# Notebook: a minibinder for a HeH/LEM domain-containing protein

The target was a HeH/LEM domain-containing protein from an unclassified Solibacillus; the sequence used may be only one domain of it.

Target sequence: MPKFKVTKPFMDVHSKEEYTENQEIEMSVERSIEAATNLAKFGGGFFVAVEDETPPKTPNDLTVAELKEELEKLNIDYPSDAKKAELLALFEGAGEQ

The site combined three surfaces. Strand residues F10, M11, D12, K16 and E18 formed one, helix residues R31, E34, A35, N38 and L39 another, and loop residues K8, P9, V13, H14, K41, F42 and F46 lay around them. It was therefore greasy and aromatic in places, with charges of both signs nearby.

The binder was an 80-residue minibinder with a long N-terminal loop and three helices.

Starting design: QFYANNYLAFAAAPAGDEGGAAELTPEVEEMLRRIRRVTIRLYGDPEIARYAVRMARRASRRNIEMMLEIVREELREAEQ

In silico complex, binder last:
Amino acid sequence: MPKFKVTKPFMDVHSKEEYTENQEIEMSVERSIEAATNLAKFGGGFFVAVEDETPPKTPNDLTVAELKEELEKLNIDYPSDAKKAELLALFEGAGEQ
Amino acid sequence: QFYANNYLAFAAAPAGDEGGAAELTPEVEEMLRRIRRVTIRLYGDPEIARYAVRMARRASRRNIEMMLEIVREELREAEQ
Repeated sequence: MPKFKVTKPFMDVHSKEEYTENQEIEMSVERSIEAATNLAKFGGGFFVAVEDETPPKTPNDLTVAELKEELEKLNIDYPSDAKKAELLALFEGAGEQ
Repeated sequence: QFYANNYLAFAAAPAGDEGGAAELTPEVEEMLRRIRRVTIRLYGDPEIARYAVRMARRASRRNIEMMLEIVREELREAEQ
């Protein structure tokens, strides 16, 4: 989920959560566009995307150990001696939902 | 409900106390009261209005005037 750094304070009117300068928050891309659109009326510039020098992790970027951890979070069984390709196949099947 | 679903945020531009915060003249105080009243009517929630006034109180006169005009325009559009 994308991260943003708050540069001017603002509030989410639904949750009443207040965000302060220099706070990092996570928003979906869709939510961030909606927030930026609403905040433009007040001059804009309330948050910026946190620049990520590493690309978003994909299943192919994970190690075998990391893939096993992710499958365990999803409660998906896997062979203890599974190769990376086998773990990727299991993960891709789960991710279709 | 129109007010509940379409408003993510309300904010004021910050103003430095020494360089930009408005003096609390009767004119500025009246603008702050108007911001509060319009914001309550627009969102139906005094907590949002309290936040708006708290932020506006820290802003320059120009920003307070702009905030009042913004919320007035939003209310006018919402009532159409």

At the outset, the binder's loop residues A9, F10 and A11 lay against the target's F10, L39, F42 and F46. Its helix 2 covered the strands, chiefly through Y51, and I70 and E74 on helix 3 met the target's K41. No measured affinities stand behind these notes: structures and outcomes alike are computed.

## 1. Y43->G/I70->L/E74->D

This triple mutant ranked far worse than the starting design, which remained the best design so far. Y43, at the end of helix 1, had only grazed the target's V13. On helix 3, I70 had rested against the target's K41 and F42, while E74 had formed a salt bridge with K41. The model could not place the mutant reliably, so no new contacts can be read. Losing the tyrosine's whole side chain may have hurt, but the three changes were not separated.

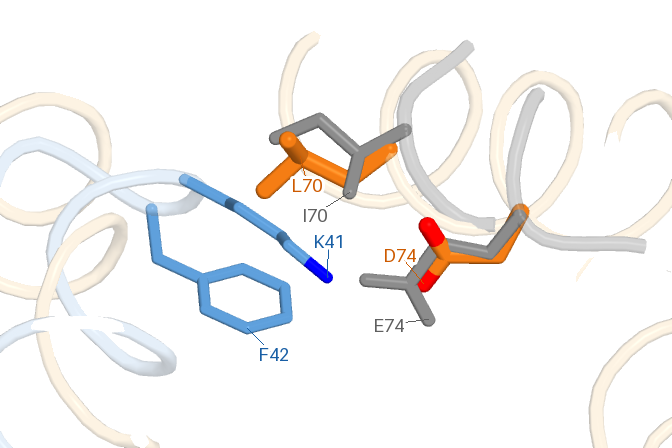
Close-up of I70->L and E74->D beside the target's K41 and F42, with the old side chains in gray, the new ones in orange and the target's residues in blue. Dashes in these pictures mark polar contacts in a single prediction; the discussion ignores those that don't recur across predictions.

## 2. N6->D/L8->Q

The two loop changes were predicted to be harmless, and the best design so far was kept. N6 had brushed the target's H14 and N38; D6 touched only H14, and lightly. L8 had skimmed the target's M11 and V13, whereas Q8 skimmed V13 and N38. The binder's Y43 also settled against V13. With such slight contacts before and after, little computed binding was probably at stake.

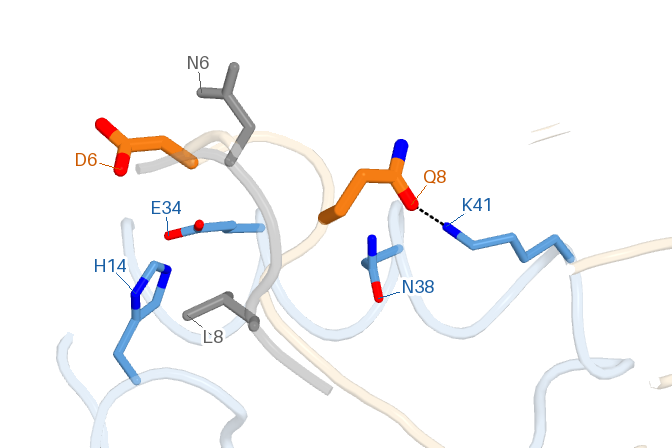
Close-up of L8->Q and N6->D near the target's H14, E34, N38 and K41, with the old binder laid onto the new pose.

## 3. A9->M/E47->D

Computed binding stayed about level, so the mutant was not carried forward. In the loop, A9 had rested on the target's F10 and L39; the longer M9 kept both and added D12 and A35. At the start of helix 2, E47 had lain against the target's K16, and D47 added a salt bridge to it. The contacts do not explain why these additions brought no predicted gain.

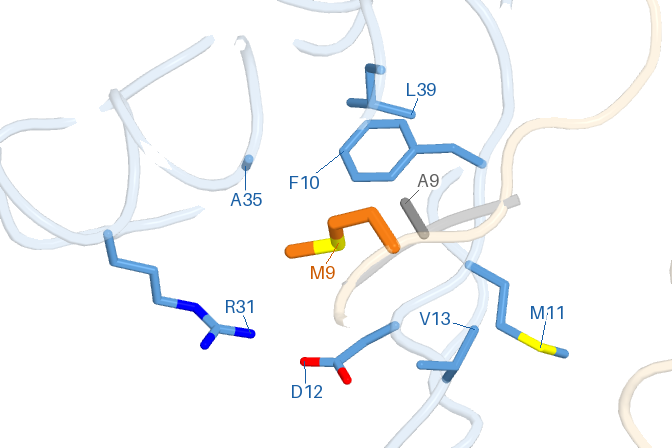
Close-up of A9->M among the target's F10, M11, D12, V13, R31, A35 and L39.

## 4. A9->Y/E47->D

Again the ranking barely moved, and the best design so far stood. Y9 reached further than A9, touching the target's F10, D12, A35, N38 and L39 and hydrogen-bonding to R31. D47 again paired with the target's K16. A fuller list of contacts did not translate into better computed binding, and the contacts themselves do not say why.

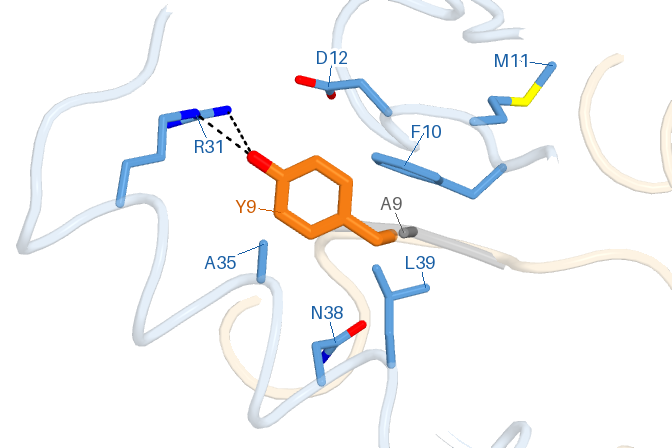
Close-up of A9->Y among the target's F10, M11, D12, R31, A35, N38 and L39.

## 5. L8->K/A12->K/R54->N

Here the prediction was strongly harmful, and the mutant was set aside. L8 had only skimmed the target's M11 and V13, and A12 had no lasting contact. R54, on helix 2, had formed a salt bridge with the target's E18. The mutant had no trustworthy placement. Neutral asparagine cannot replace arginine's charge opposite E18, which may be part of the cause, though two new lysines arrived with it.

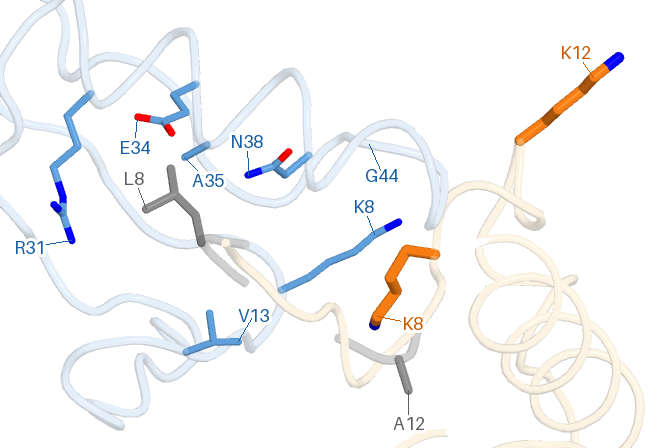
Close-up of L8->K and A12->K near the target's K8, V13, R31, E34, A35, N38 and G44, with the variant laid onto the earlier design's pose.

## 6. N5->R/A11->W

This loop mutant ranked level with the best design so far, which was retained. N5 had grazed the target's H14 and E34; R5 grazed only H14. A11 had rested on the target's F46, while W11 lay against F42 and its backbone paired with that of M11. The binder shifted: A9 gave up its packing on the target's F10 and L39 but gained backbone hydrogen bonds to V13 and N38, and the binder's F10 met the target's F10. Gains and losses may simply have offset each other.

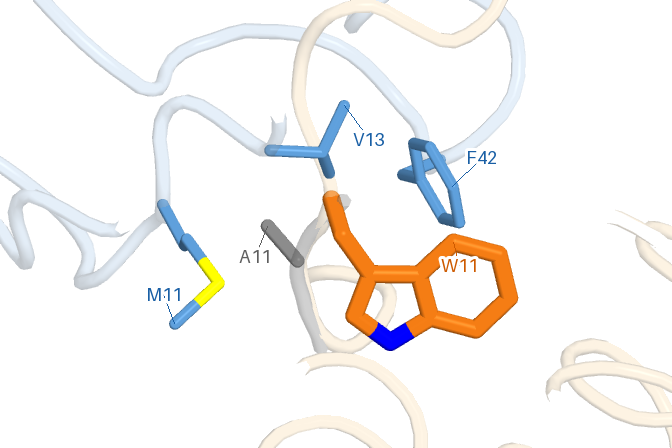
Close-up of A11->W beside the target's M11, V13 and F42, with the old binder laid onto the new pose.

## 7. Y43->F/E47->W

Computed binding went down sharply, and the earlier design was kept. Y43 had barely met the target's V13, and E47 had lain along K16. No dependable pose emerged for the mutant. Tryptophan removes the negative charge that suited the target's lysine, a plausible cause, but Y43->F was never tested apart from it.

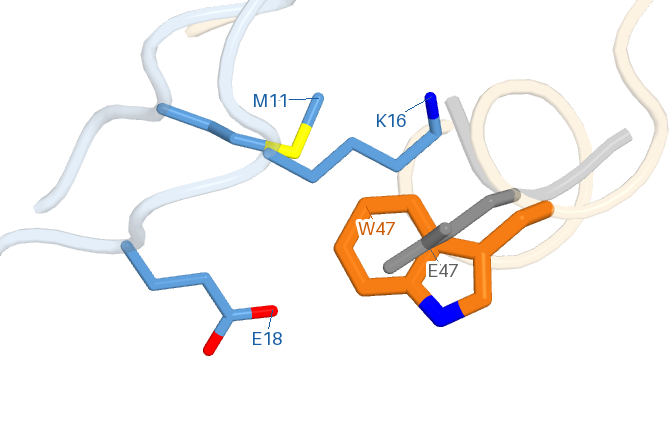
Close-up of E47->W near the target's M11, K16 and E18.

## 8. L8->D/Y51->W/E74->D

The triple mutant ranked better and became the best design so far. On helix 2, Y51 had rested on the target's F10, M11 and E18, with its side chain hydrogen-bonded to F10's backbone. W51 gave up that bond but kept the packing and added P9. D8 only brushed V13 and N38, and D74 lost the steady contact with K41 that E74 had made.

The pose also moved. The binder's A9 exchanged its packing on the target's F10 and L39 for a backbone pairing with V13, A11 left F46, and the binder's F10 settled on the target's F10 and D12. Tryptophan's larger aromatic surface may have helped, but the gain belongs to the three changes together.

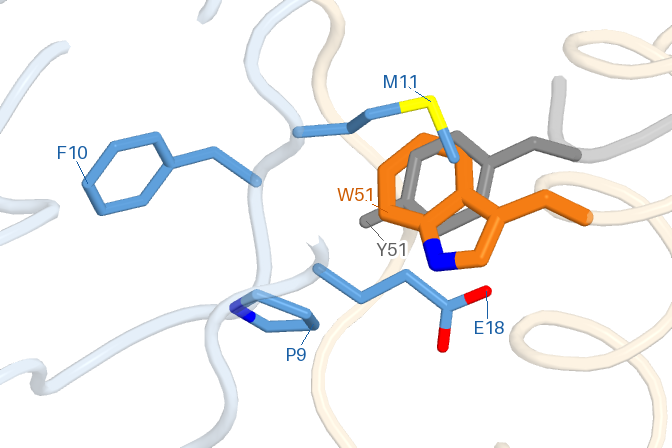
Close-up of Y51->W against the target's P9, F10, M11 and E18.

## 9. A11->L/V71->L

A large predicted improvement followed, and this mutant became the best design so far. A11 had made only a backbone pairing with the target's M11; L11 kept it and packed against V13 and F42. On helix 3, V71 had touched F42, but L71 held no steady contact.

Nearby, the binder's Y7 gained the target's V13 and H14, and D8 gained N38. Against that, A13 lost a backbone pairing with P9, G16 a backbone bond to E21, and W51 its contact with P9. Leucine's added greasy surface at position 11 is the likeliest contributor, though V71->L came with it.

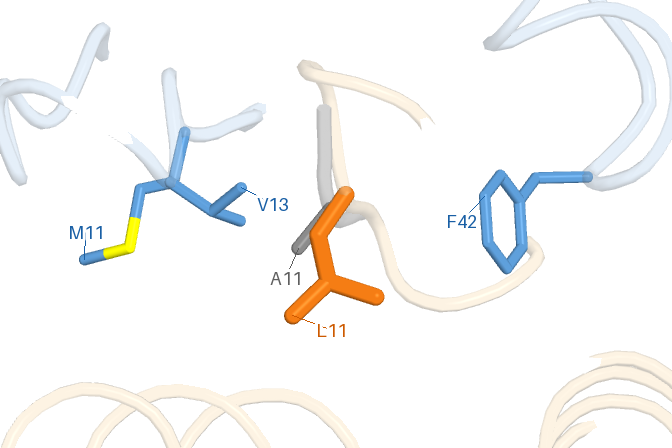
Close-up of A11->L beside the target's M11, V13 and F42.

## 10. D8->L/F10->L/W51->Y

This combination ranked far worse, leaving the best design so far in place. D8 had packed on the target's N38 and formed a salt bridge with K41. L8 instead met F42 and paired through its backbone with M11. The binder's F10 had been surrounded by the target's F10, D12, R31, E34, A35, N38 and L39, with a backbone bond to N38; L10 merely grazed F42 and F46. Y51 kept M11 and E18 but lost F10.

The whole pose shifted. Leucine offers neither aspartate's charge nor phenylalanine's aromatic ring, which may explain the lost contacts.

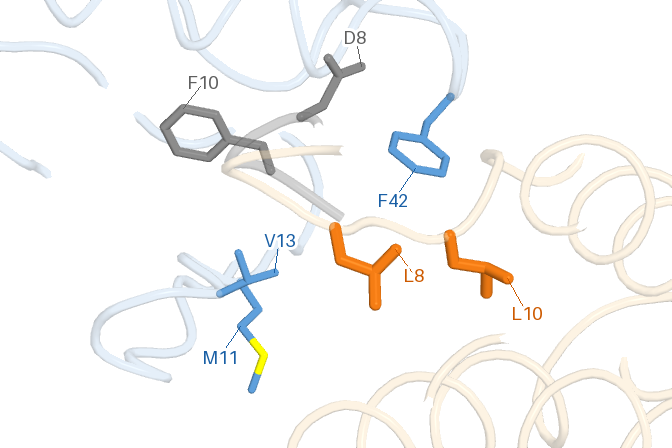
Close-up of F10->L and D8->L near the target's M11, V13 and F42, with the old binder laid onto the new pose.

## 11. E23->P/E47->Q

The pair was predicted to be very helpful and became the best design so far. E23, in a loop, had no steady target contact, and neither did P23. E47 had formed a salt bridge with the target's K16; Q47 gave up the charge but still lay against that lysine. These contacts do not account for so large a gain, and the two changes were not separated.

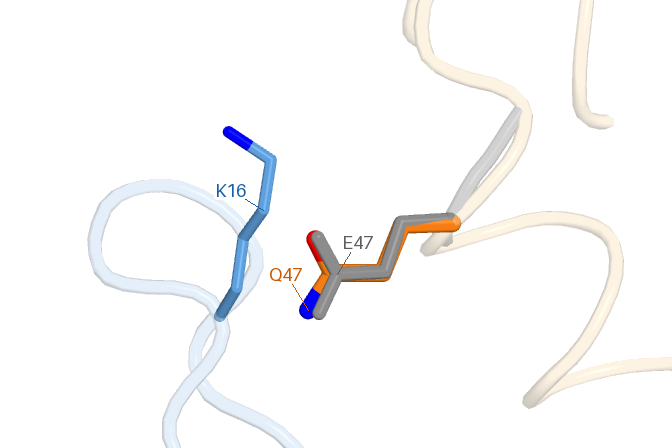
Close-up of E47->Q beside the target's K16.

## 12. Y7->Q/D8->E/W51->F

Computed binding dropped steeply, and the mutant was not kept. Y7 had packed on the target's V13 and H14; Q7 made only a backbone bond to N38. E8 also made a backbone bond to N38 but lost D8's salt bridge with K41. F51 kept W51's contacts with the target's F10, M11 and E18, while the binder's L11 came away from V13. Replacing aromatic tyrosine with polar glutamine probably weakened the loop's packing, though it was one change of three.

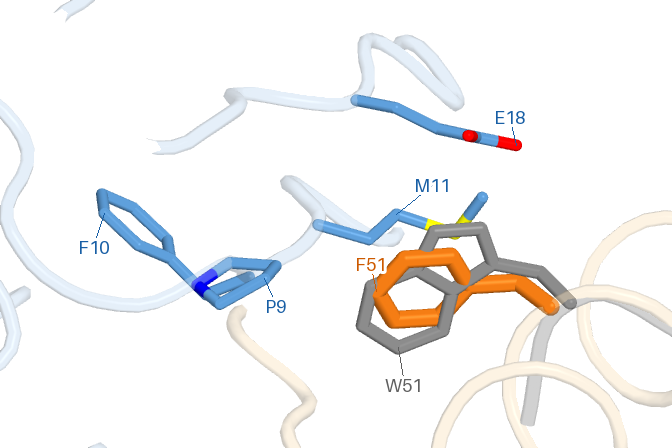
Close-up of W51->F against the target's P9, F10, M11 and E18.

## 13. D8->S/I48->Q/M55->Y

The outcome was far worse, so the best design so far stayed as it was. D8 had paired with the target's K41 and touched N38. On helix 2, I48 had packed on M11, V13 and K16, and M55 on P9. The model offered no placement worth trusting for the mutant. Neutral serine cannot form D8's salt bridge, one possible cause among three changes.

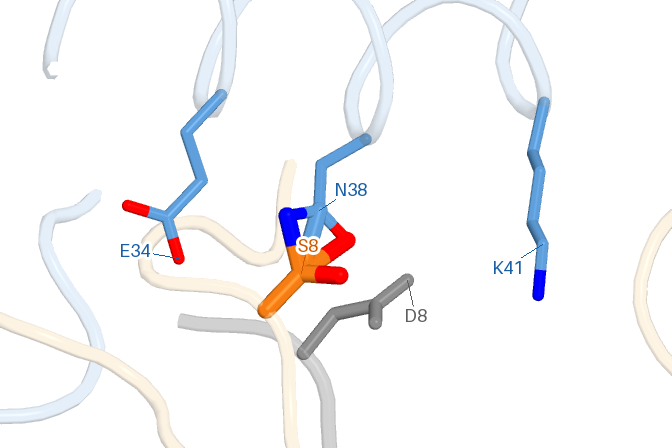
Close-up of D8->S near the target's E34, N38 and K41.

## 14. F10->I/W51->Y

This mutant ranked far worse and was dropped. I10 still packed on the target's F10, A35, N38 and L39, but lost D12, R31, E34 and the backbone bond to N38. Y51 kept all of W51's contacts and added a side-chain hydrogen bond to the backbone of the target's F10. Elsewhere, the binder's A9 lost its backbone bond to N38, and L11 lost V13 and F42. Isoleucine's smaller, non-aromatic side chain probably filled the site less well.

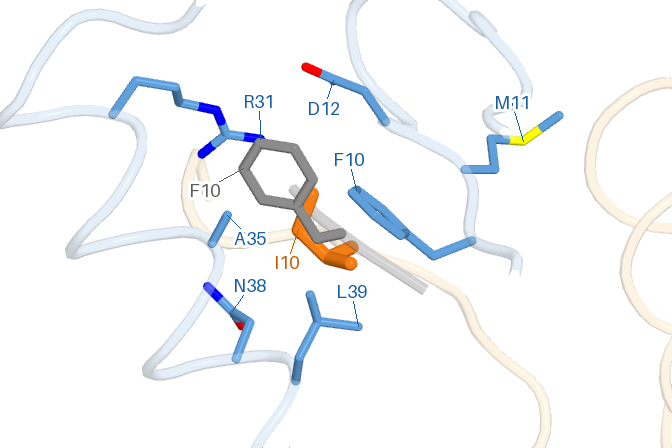
Close-up of F10->I among the target's F10, M11, D12, R31, A35, N38 and L39.

## 15. F10->Y/A12->V

A severe fall in the ranking left the best design so far unchanged. The binder's F10 had kept its broad contacts, and A12 had rested on the target's F10, F42 and F46. No credible pose came back for the mutant. Tyrosine keeps the ring but adds a polar hydroxyl, and valine is bulkier than alanine; either could have disturbed a close fit.

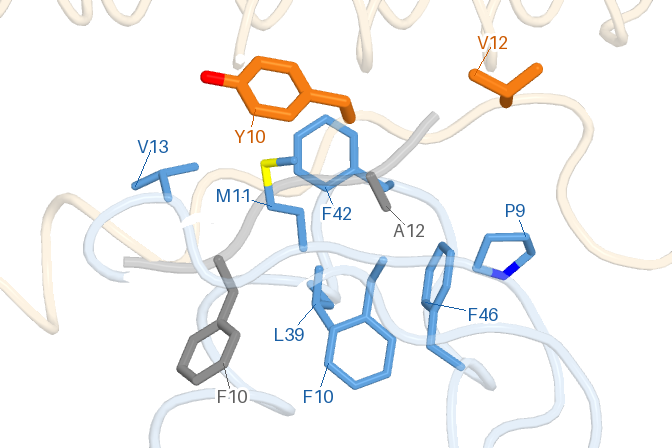
Close-up of F10->Y and A12->V near the target's P9, F10, M11, V13, L39, F42 and F46, with the variant laid onto the earlier design's pose.

## 16. F10->H/A12->S

Strongly harmful was the prediction here too, and nothing was carried forward. The same two loop positions were involved, and again the mutant could not be placed with confidence. Histidine is more polar than phenylalanine and serine more polar than alanine, which may suit these greasy surroundings poorly. The result cannot be assigned to one of them.

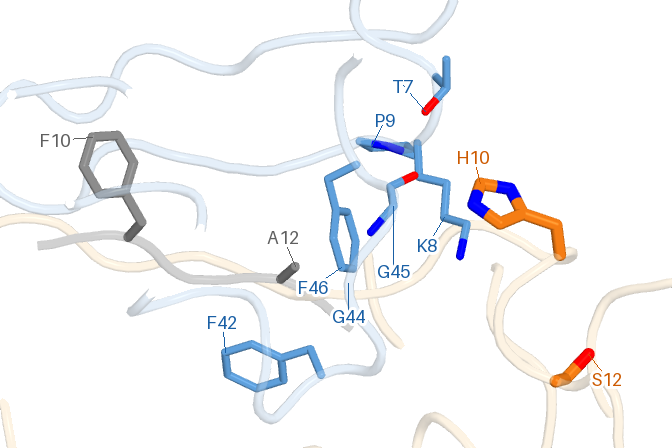
Close-up of F10->H and A12->S near the target's T7, K8, P9, F42, G44, G45 and F46, with the variant laid onto the earlier design's pose.

## 17. D8->L/P14->L/W51->E

The mutant ranked far worse, and the earlier design was retained. D8 had paired with the target's K41, P14 had rested on F42, and W51 had covered F10, M11 and E18. The mutant's position was too uncertain to interpret. Placing a negative glutamate near the target's negative E18 was probably unfavorable, but it was not tested alone.

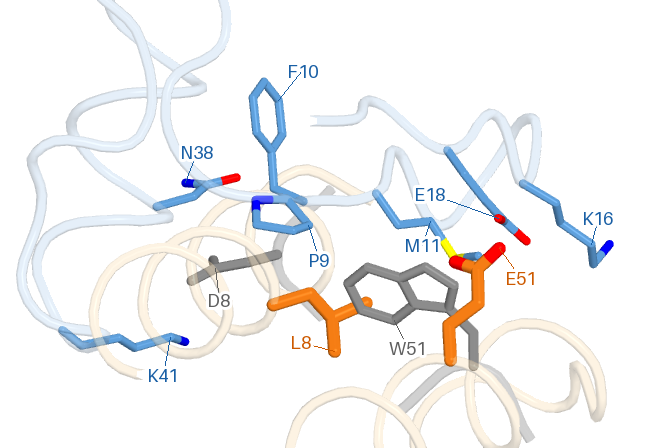
Close-up of W51->E and D8->L near the target's P9, F10, M11, K16, E18, N38 and K41, with the variant laid onto the earlier design's pose.

## 18. F10->H/W51->V

Computed binding again fell a long way, and the best design so far held. This mutant altered both large aromatics, the binder's F10 among the target's helix and strand residues and W51 over the strands. Its pose could not be trusted. Histidine is more polar and valine much smaller, so greasy contact was probably lost at both places.

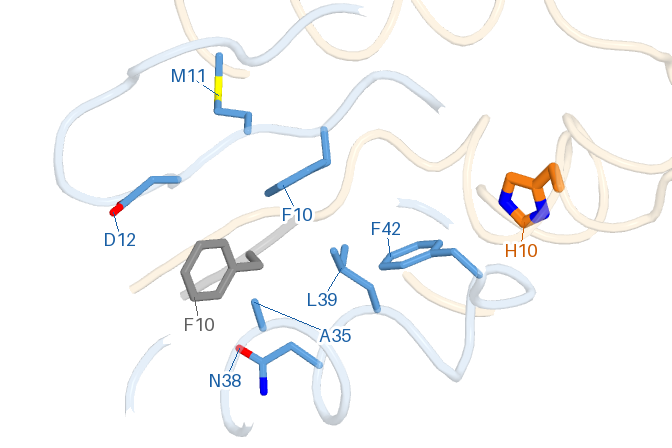
Close-up of F10->H among the target's F10, M11, D12, A35, N38, L39 and F42, with the variant laid onto the earlier design's pose.

## 19. D8->P/M55->K

The pair was predicted to be very harmful and was not adopted. D8 had held its salt bridge with the target's K41, and M55 had rested on P9. No reliable arrangement was found for the mutant. Proline carries no charge to answer K41, a likely loss, although M55->K may also have contributed.

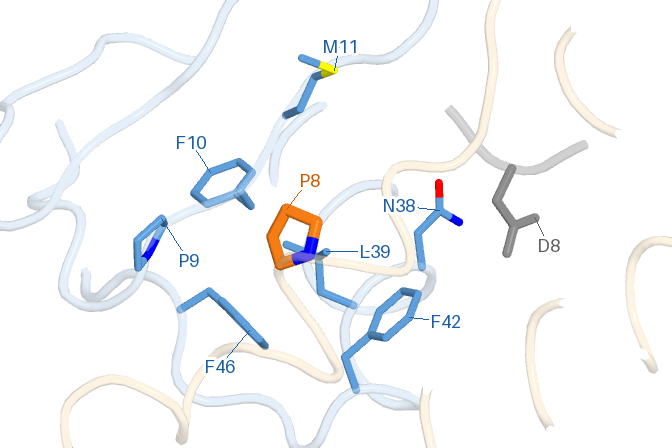
Close-up of D8->P near the target's P9, F10, M11, N38, L39, F42 and F46, with the variant laid onto the earlier design's pose.

## The design that stood at the end

The overall best was the mutant from trial 11, which also carried the changes from trials 8 and 9. It ranked far better than the starting design, and its interface was modelled with confidence.

Final design: QFYANNYDAFLAAPAGDEGGAAPLTPEVEEMLRRIRRVTIRLYGDPQIARWAVRMARRASRRNIEMMLEILREDLREAEQ

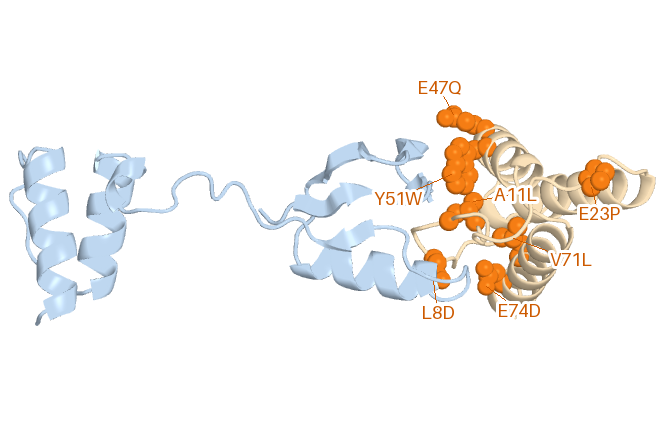
The whole final complex, with the target in pale blue, the binder in pale orange and the side chains that differ from the start as orange spheres.

## What this target wants from a binder

The predictions favor a large aromatic at binder position 10, set among the target's F10, D12, R31, E34, A35, N38 and L39. Leucine, isoleucine, tyrosine and histidine there all appeared in mutants that ranked far worse, always with other changes. Position 51 favors tryptophan over the target's F10, M11 and E18. Tyrosine served in the starting design, but returning to it later, or using phenylalanine, valine or glutamate, coincided with large losses.

Position 11 appears to want a medium-sized greasy side chain: leucine arrived with a large gain, tryptophan with none. Position 12 is best kept small and non-polar, since lysine, valine and serine all came in failed combinations. Larger side chains at position 9 added contacts without predicted benefit; its backbone bonds to the target's V13 and N38 seem the more useful feature.

Charge should answer charge. The final model paired D8 and D74 with the target's K41, D45 with K16, and R54 with E18. At position 8, glutamate, serine, leucine and proline all accompanied large losses once aspartate was in place. At position 47, aspartate was tolerated, glutamine came with a large gain and tryptophan with a large loss, so a polar side chain looks safer beside K16.

I48 and M55 supply greasy contact with the strands and P9, and the polar or bulkier replacements tried there fared badly in company. Most changes were tested together, so these are leanings in the predictions, not proven rules. The clearest caution is against trading the binder's buried aromatics for smaller or more polar side chains, or leaving the target's K41 without an acidic partner.